# Side-chain swaps in a minibinder for a histidine phosphatase family protein

The starting design is a 64-residue minibinder that pairs one of its strands with a strand of its target, a histidine phosphatase family protein from Alphaproteobacteria. Its loops reach a hydrophobic patch and nearby helices. All structures and outcomes here are computed predictions, not laboratory measurements.

Target sequence: MPLLHFITHPEVVIDPSVPVPEWPLSPAGSHRMSLALEQPWMSGLGAVFSSAERKATDATRLIADRFGLLPIIVAELGENDRSATGYLPKAEFEATVNLFFAHPEESVRGWERAVDAQRRIVAAVERILAEAPGDGDIAIVSHGGVGALLLCHLKNVPISRAEDQPGAGGGCVYSFDRKTRALLSGWRLIED

Starting design: MIEEDTEDFKWKRFPNTEDAFIVPFKNKEIFKEITGLKSFGEVLVSNKKAAEKLKKQIEEILKK

Modelled complex:
Amino acid sequence: MPLLHFITHPEVVIDPSVPVPEWPLSPAGSHRMSLALEQPWMSGLGAVFSSAERKATDATRLIADRFGLLPIIVAELGENDRSATGYLPKAEFEATVNLFFAHPEESVRGWERAVDAQRRIVAAVERILAEAPGDGDIAIVSHGGVGALLLCHLKNVPISRAEDQPGAGGGCVYSFDRKTRALLSGWRLIED
Amino acid sequence: MIEEDTEDFKWKRFPNTEDAFIVPFKNKEIFKEITGLKSFGEVLVSNKKAAEKLKKQIEEILKK
């Protein structure tokens, strides 16, 4: 049964002086990726797709090198566009994320609307499912915000932060059937 | 470094890296033969070995 694994990048180097999409995976994030590469669920991969953001491509390069895959960048796999605010301190960021999910048809602080981000990530994932070659598992390396939005869609529930990934460091995964879209699992840590 | 710009493809260095590249293909038939995809995405090349392998694949396709 071929699966799609939706993977969020793990911990990054936070640098307020650098645009957020350029932030690399941190040593802690890289270590968690190294543990994840040894998990049984990774062994069936036949294709890997990544957002264009540095943190996602850093994780993707580790997967590709381990399994001899040629990764494909898909810009539409990016996080909801937060460029209107750039870096926000933690408390302010969390408040803005709460409003983003609570008001999905509004542009909160100039951010991409949650409904638009959901439409975009669903379209990108469906395009990958329609065109990806072979019968192996697919890995998508992307982000927590759009990951929660896709999960709402897969569960056929309204947009809410209830479907957000657990914890604060990213590095989470859920899986669903490539053909039926049936969820096999909700969020779990990549190294479990 | 590897920054070819031909009528079929272009090699672009991935920002802030020495040996990672994005390879947008202008020739969609070559892209499809290499990736199996019709019309979306860009190849990410993560090191010198992967870059040489992809270059050889492109060269073989162009000989046909």
């Amino acid at each position: 049964m071929p699966l799609l694994h939706f993977i969020t990048h793990p911990e990054v180097v936070i640098d307020p002086s650098v645009p957020v999409p350029e932030w690399p995976l941190s040593p802690a994030g890289s270590h968690r990726m190294s543990l994840a590469l040894e998990q049984p669920w990774m062994s069936g991969l036949g294709a890997v797709f990544s957002s264009a953001e540095r943190k996602a491509t850093d994780a993707t390069r580790l997967i590709a090198d381990r399994f001899g895959l040629l990764p494909i960048i898909v810009a539409e796999l990016g996080e909801n566009d937060r460029s209107a605010t750039g870096y926000l301190p933690k408390a302010e960021f969390e408040a803005t994320v709460n409003l983003f999910f609570a008001h999905p048809e509004e542009s909160v602080r100039g951010w991409e609307r949650a409904v638009d981000a959901q439409r975009r990530i669903v379209a990108a994932v469906e395009r990958i499912l329609a065109e990806a070659p072979g019968d192996g598992d697919i890995a998508i390396v992307s982000h927590g915000g759009v990951g929660a939005l896709l999960l709402c869609h897969l569960k056929n529930v309204p947009i809410s932060r209830a479907e957000d990934q657990p914890g604060a460091g990213g590095g989470c995964v859920y899986s669903f059937d490539r053909k039926t879209r049936a969820l096999l699992s909700g969020w779990r840590l990549i190294e479990d | 470094m590897i920054e070819e710009d031909t009528e079929d493809f272009k090699w672009k260095r991935f920002p802030n890296t020495e040996d990672a590249f994005i390879v947008p293909f202008k020739n969609k038939e070559i892209f499809k033969e290499i990736t199996g995809l019709k019309s979306f995405g860009e190849v990410l090349v993560s090191n010198k070995k992967a870059a040489e392998k992809l270059k050889k694949q492109i060269e073989e396709i162009l000989k046909k």

Each step swaps binder residues and compares the result with the reference, the best design so far.

## Step 1: Leu37→Phe/Leu44→Ala

Problem: Loop residue Leu37 rests on target Phe49, Ile72 and Glu131, and strand residue Leu44 on target Thr57, Pro71 and Ile73. What follows from enlarging the first and shrinking the second?

Solution: The variant ranks about the same, so the reference stays. Phe37 adds target Ala132, while Ala44 keeps its backbone hydrogen bond but loses target Thr57. A gain may offset a loss, or neither may matter much.

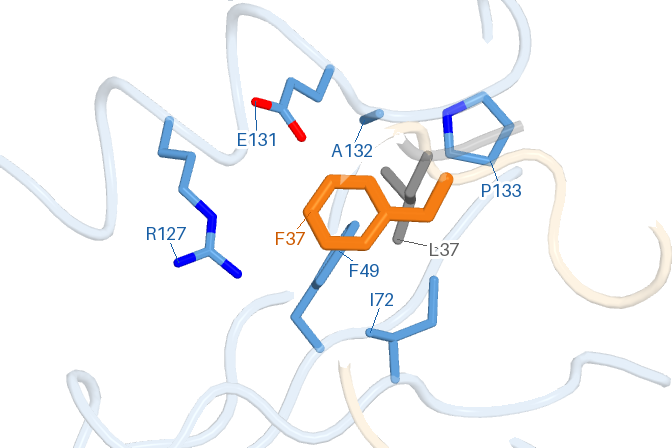
Leu37→Phe near target Phe49, Ile72 and Ala132, with the old side chain gray, the new one orange and target residues blue. These views use one predicted model apiece and draw its polar contacts as dashes; the description keeps to bonds found in a majority of the models.

## Step 2: Lys38→Arg

Problem: Loop residue Lys38 leans on target Glu131 and makes a backbone hydrogen bond to it. How does arginine compare?

Solution: Computed binding holds level, and lysine stays. Arg38 adds a salt bridge to that glutamate, perhaps worth little in competition with water.

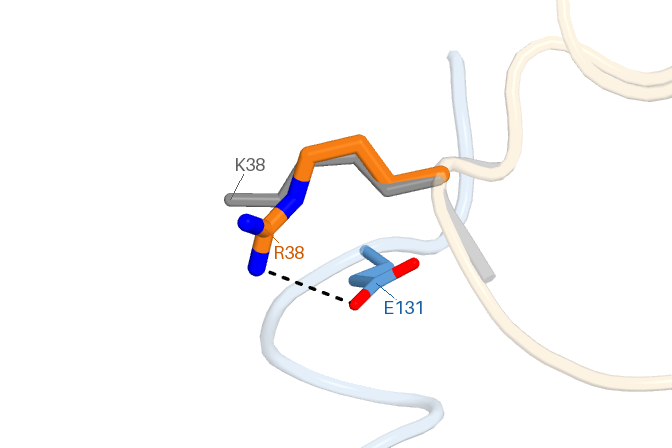
Lys38→Arg beside target Glu131.

## Step 3: Ser46→Gln

Problem: Ser46, in a loop, hydrogen-bonds to target Arg61 and Asp65. What does a longer polar side chain do?

Solution: Predicted affinity is essentially unchanged, and serine remains. Gln46 gives up target Asp65 but touches target Ala64 and bonds to the backbone of target Leu69, plausibly an even trade.

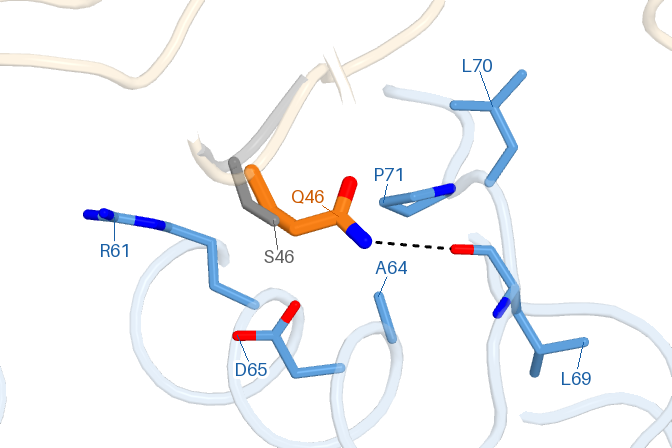
Ser46→Gln among target Arg61, Ala64, Asp65 and Leu69.

## Step 4: Asn16→Gly

Problem: Loop residue Asn16 only grazes target Glu22 and Arg54. What happens without its side chain?

Solution: The variant ranks better and becomes the reference. Gly16 merely brushes target Arg54, so contacts do not explain this. Glycine may allow a more comfortable loop conformation.

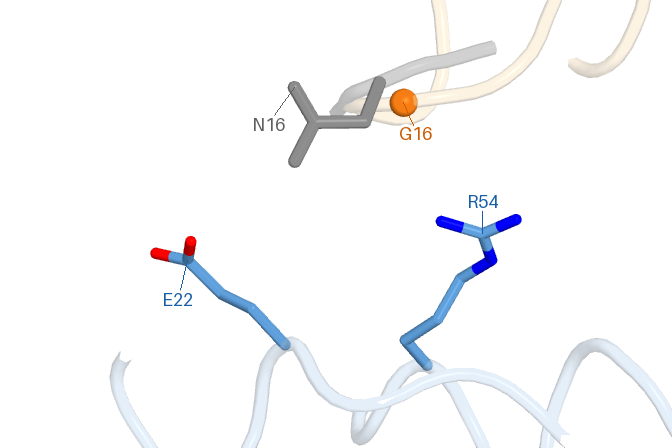
Asn16→Gly near target Glu22 and Arg54.

## Step 5: Phe14→Ile

Problem: In the same loop, Phe14 lies against target Arg54 and Thr57. How does a smaller, branched hydrophobic residue fare?

Solution: Predicted affinity increases greatly, and Ile14 is carried forward. It touches those residues only lightly, but binder Pro15 gains a backbone hydrogen bond to target Arg54, and binder Leu44 shifts from target Thr57 to Thr60. Removing the ring may let the loop settle.

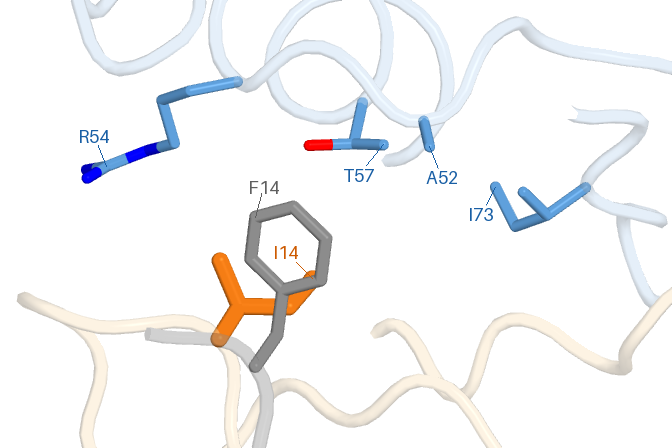
Phe14→Ile beside target Arg54 and Thr57.

## Step 6: Thr17→Ser

Problem: Loop residue Thr17 skims target Arg54 and Arg61. Does its methyl group matter?

Solution: Serine underperforms in silico and is dropped. The same faint contacts remain and offer no explanation, though threonine's branching might steady the loop.

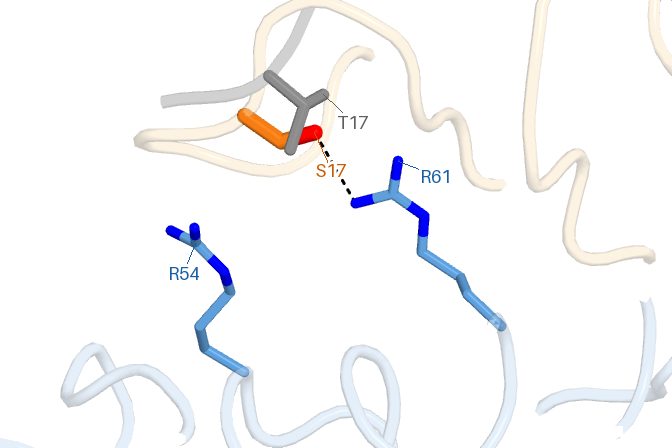
Thr17→Ser near target Arg54 and Arg61.

## Step 7: Ala20→Lys/Lys38→Arg

Problem: Loop residue Ala20 sits against target Arg61, and Lys38 against target Glu131. What do lysine and arginine bring?

Solution: Computed binding goes down sharply, and neither is kept. Lys20 forms a salt bridge with target Asp58 but approaches the positive target Arg54, while Arg38 bridges to target Glu131. Binder Pro15, Ser46 and Asn47 lose hydrogen bonds. Since Arg38 alone was neutral earlier, the charge and bulk of Lys20 are the likelier cause.

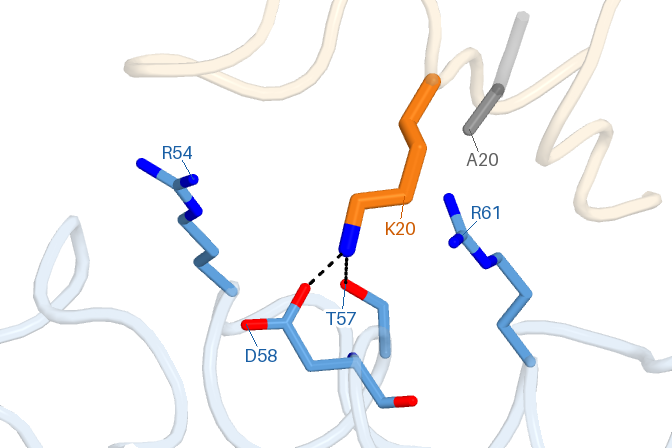
Ala20→Lys among target Arg54, Asp58 and Arg61.

## Step 8: Ile14→Thr

Problem: Ile14 lightly touches target Arg54 and Thr57. How does threonine, also branched but polar, compare?

Solution: It ranks far worse, so isoleucine stays. Thr14 makes no lasting contact with the target. The position seems to suit a hydrophobic group of intermediate size.

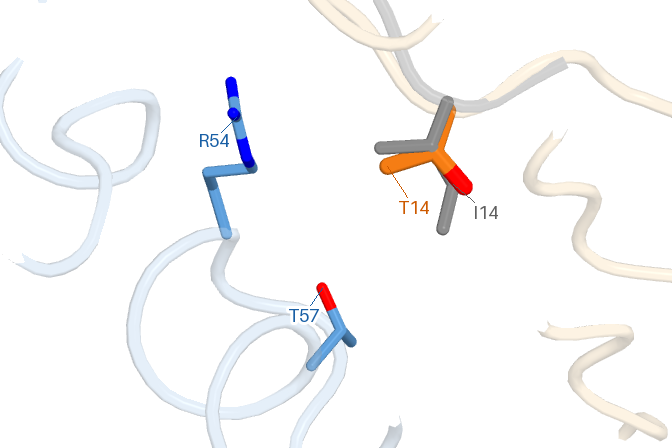
Ile14→Thr near target Arg54 and Thr57.

## Step 9: Ile22→Val/Glu42→Ile

Problem: Strand residue Ile22 just reaches target Ile73, with which binder Glu42 pairs backbone to backbone. What comes of trimming one and making the other hydrophobic?

Solution: The pair outperforms the reference in silico, and both are adopted. Val22 has no persistent target contact, while Ile42 keeps the pairing and nestles against target Ile73. Binder Phe31 and Phe40 now reach target Ile72, and binder Ser39 meets target Arg127. Closer packing probably helps, though this step cannot separate the swaps.

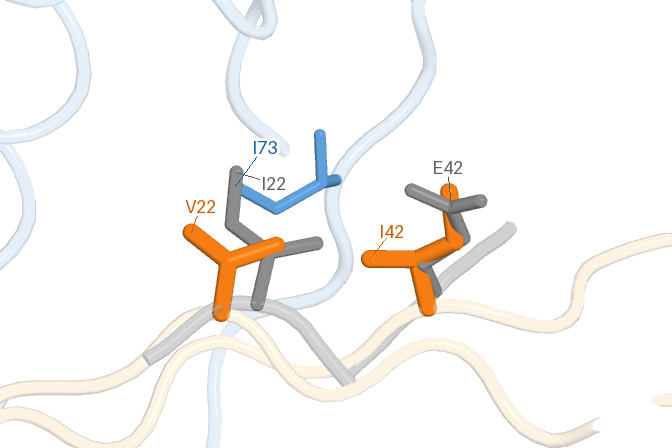
Ile22→Val/Glu42→Ile around target Ile73.

## Step 10: Leu44→Trp

Problem: Leu44 fits among target Thr57, Thr60, Arg61, Pro71 and Ile73. What does a large aromatic side chain do here?

Solution: The predicted effect is strongly negative, and leucine remains. Trp44 keeps those neighbours and adds target Ile72, but binder Ile14 and Pro15 lose target Arg54, and binder Ala20 loses target Arg61. The ring may wedge that loop away.

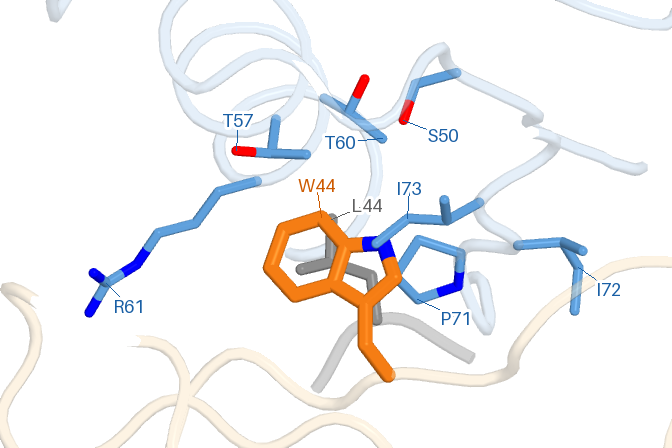
Leu44→Trp among target Thr57, Thr60, Arg61, Pro71 and Ile73.

## Step 11: Phe40→Asp

Problem: Loop residue Phe40 contacts target Phe49, Ile72, Val74, Arg127, Ile128 and Glu131. How does a small acid fare?

Solution: Predicted affinity decreases steeply, and the swap is discarded. The binder can no longer be placed reliably, so its contacts are unknown. Burying a charge in this largely hydrophobic pocket is probably costly.

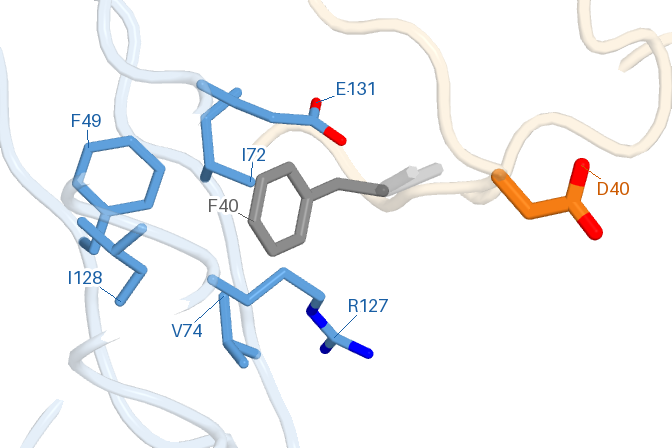
Phe40→Asp laid onto the reference's pose, near target Phe49, Val74 and Ile128.

## Step 12: Ile42→Glu

Problem: Ile42 meets target Ile73 through both backbone and side chain. What if glutamate returns while binder Val22 stays?

Solution: The variant ranks worse, so Ile42 is retained. Glu42 preserves only the backbone bond, and binder Phe31 and Ser39 lose their packing contacts. This isolates a benefit of isoleucine, probably its hydrophobic surface and preference for strands.

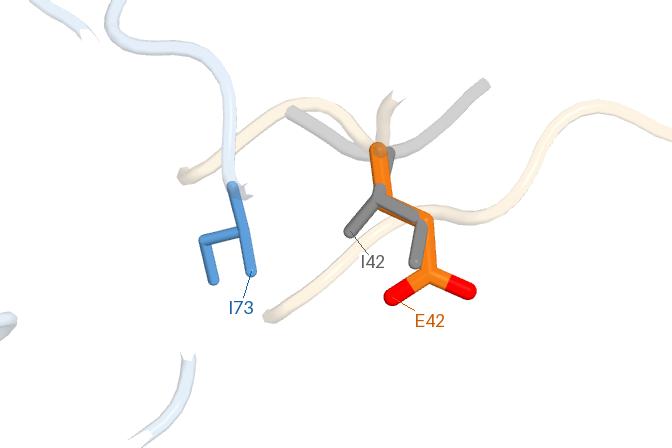
Ile42→Glu beside target Ile73.

## Step 13: Pro15→Arg/Leu37→Tyr

Problem: The Pro15 backbone bonds to target Arg54, and Leu37 covers target Phe49, Ile72 and Glu131. What do larger, more polar residues change?

Solution: Computed binding goes down, and the reference stands. The old contacts persist, Arg15 adds a salt bridge to target Glu22, and Tyr37 reaches target Ala132. These gains leave the decline unexplained, though lost proline rigidity or a partly buried hydroxyl could contribute.

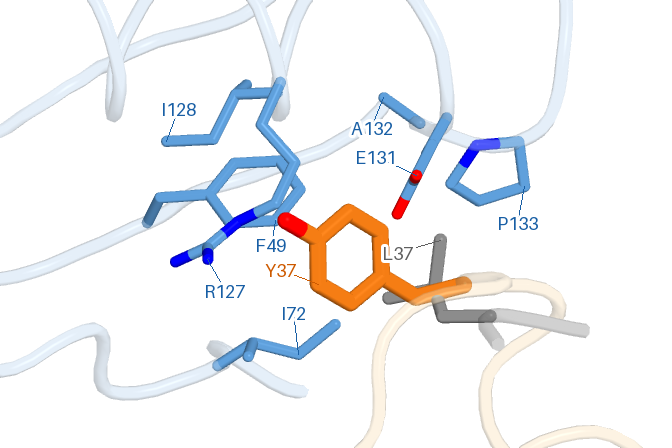
Leu37→Tyr near target Phe49, Ile72, Glu131 and Ala132.

## Step 14: Leu44→Gln

Problem: Leu44 spans from target Pro71 and Ile73 to the helix bearing target Thr57, Thr60 and Arg61. How does a similarly sized polar residue do?

Solution: It underperforms heavily in silico and is set aside. Gln44 hydrogen-bonds to target Arg61 but leaves the threonines, and binder Phe31 and Ser39 lose contacts. Because alanine was tolerated in an earlier pair, burying an amide may matter more than lost packing.

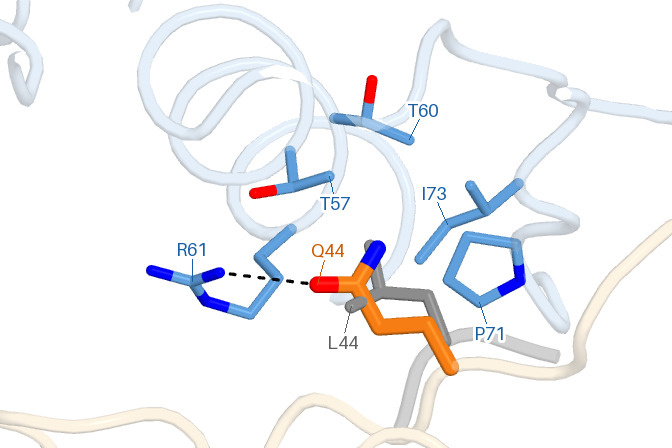
Leu44→Gln among target Thr57, Thr60, Arg61 and Pro71.

## Step 15: Ser46→Asn

Problem: Ser46 hydrogen-bonds to target Arg61 and Asp65. What does an amide shorter than glutamine do?

Solution: Predicted affinity decreases, so serine stays. Asn46 still touches target Arg61 but loses those bonds. Unlike glutamine it finds no replacement, which may explain the difference.

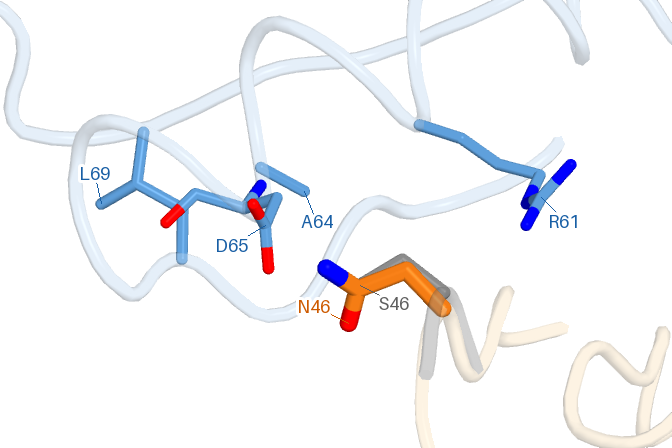
Ser46→Asn near target Arg61 and Asp65.

## Step 16: Ala20→Glu/Ile42→Tyr

Problem: Ala20 touches target Arg61, and Ile42 lies on target Ile73. What happens with an acid and an aromatic ring in their places?

Solution: The pair ranks far worse and is not kept. Glu20 forms a salt bridge with target Arg61 but nears the negative target Asp58. Tyr42 retains the backbone pairing without the side-chain packing. Either swap could be responsible.

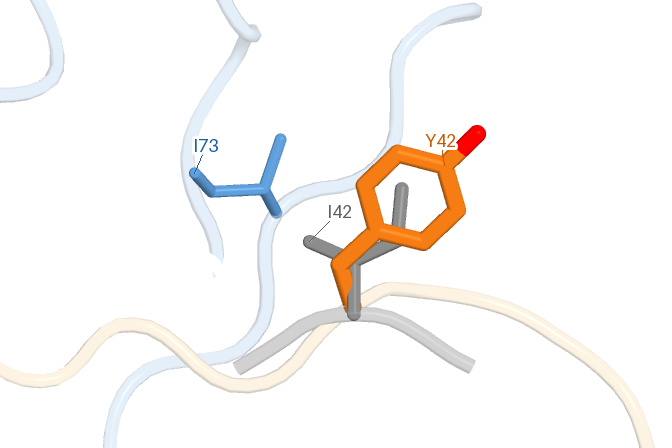
Ile42→Tyr beside target Ile73.

## The overall best design

The best design carries Phe14→Ile/Asn16→Gly/Ile22→Val/Glu42→Ile. It ranks far better than the start, with a confidently predicted interface.

Final sequence: MIEEDTEDFKWKRIPGTEDAFVVPFKNKEIFKEITGLKSFGIVLVSNKKAAEKLKKQIEEILKK

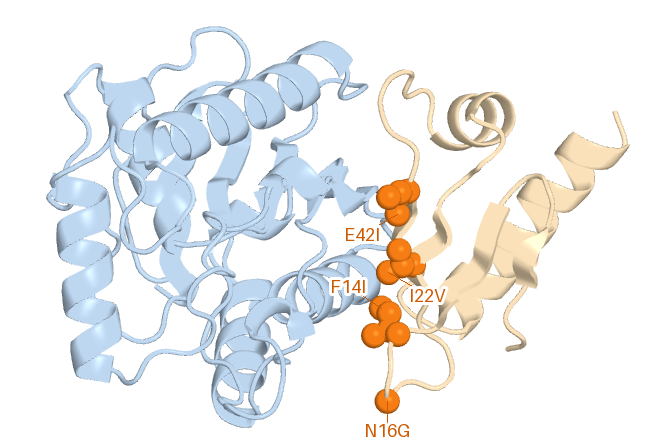
The final complex, with the target pale blue, the binder pale orange and side chains that differ from the start as orange spheres.

## What this target wants

The predictions favor a binder strand paired with the backbone of target Pro71 and Ile73, carrying aliphatic Ile42 and Leu44. Beside it, binder Phe40 fills the hydrophobic pocket, flanked by Leu37. Along the target helix, they favor binder Ile14, flexible Gly16, branched Thr17, small Ala20 and a residue at position 46 that can reach a hydrogen-bond partner.

They disfavor acids at binder positions 40 and 42, tryptophan or glutamine at 44, phenylalanine or threonine at 14, and asparagine at 46. Long charged residues at 20 also look risky, although they were tried only in pairs: on this mixed-charge helix, either sign finds a like charge next to its salt-bridge partner.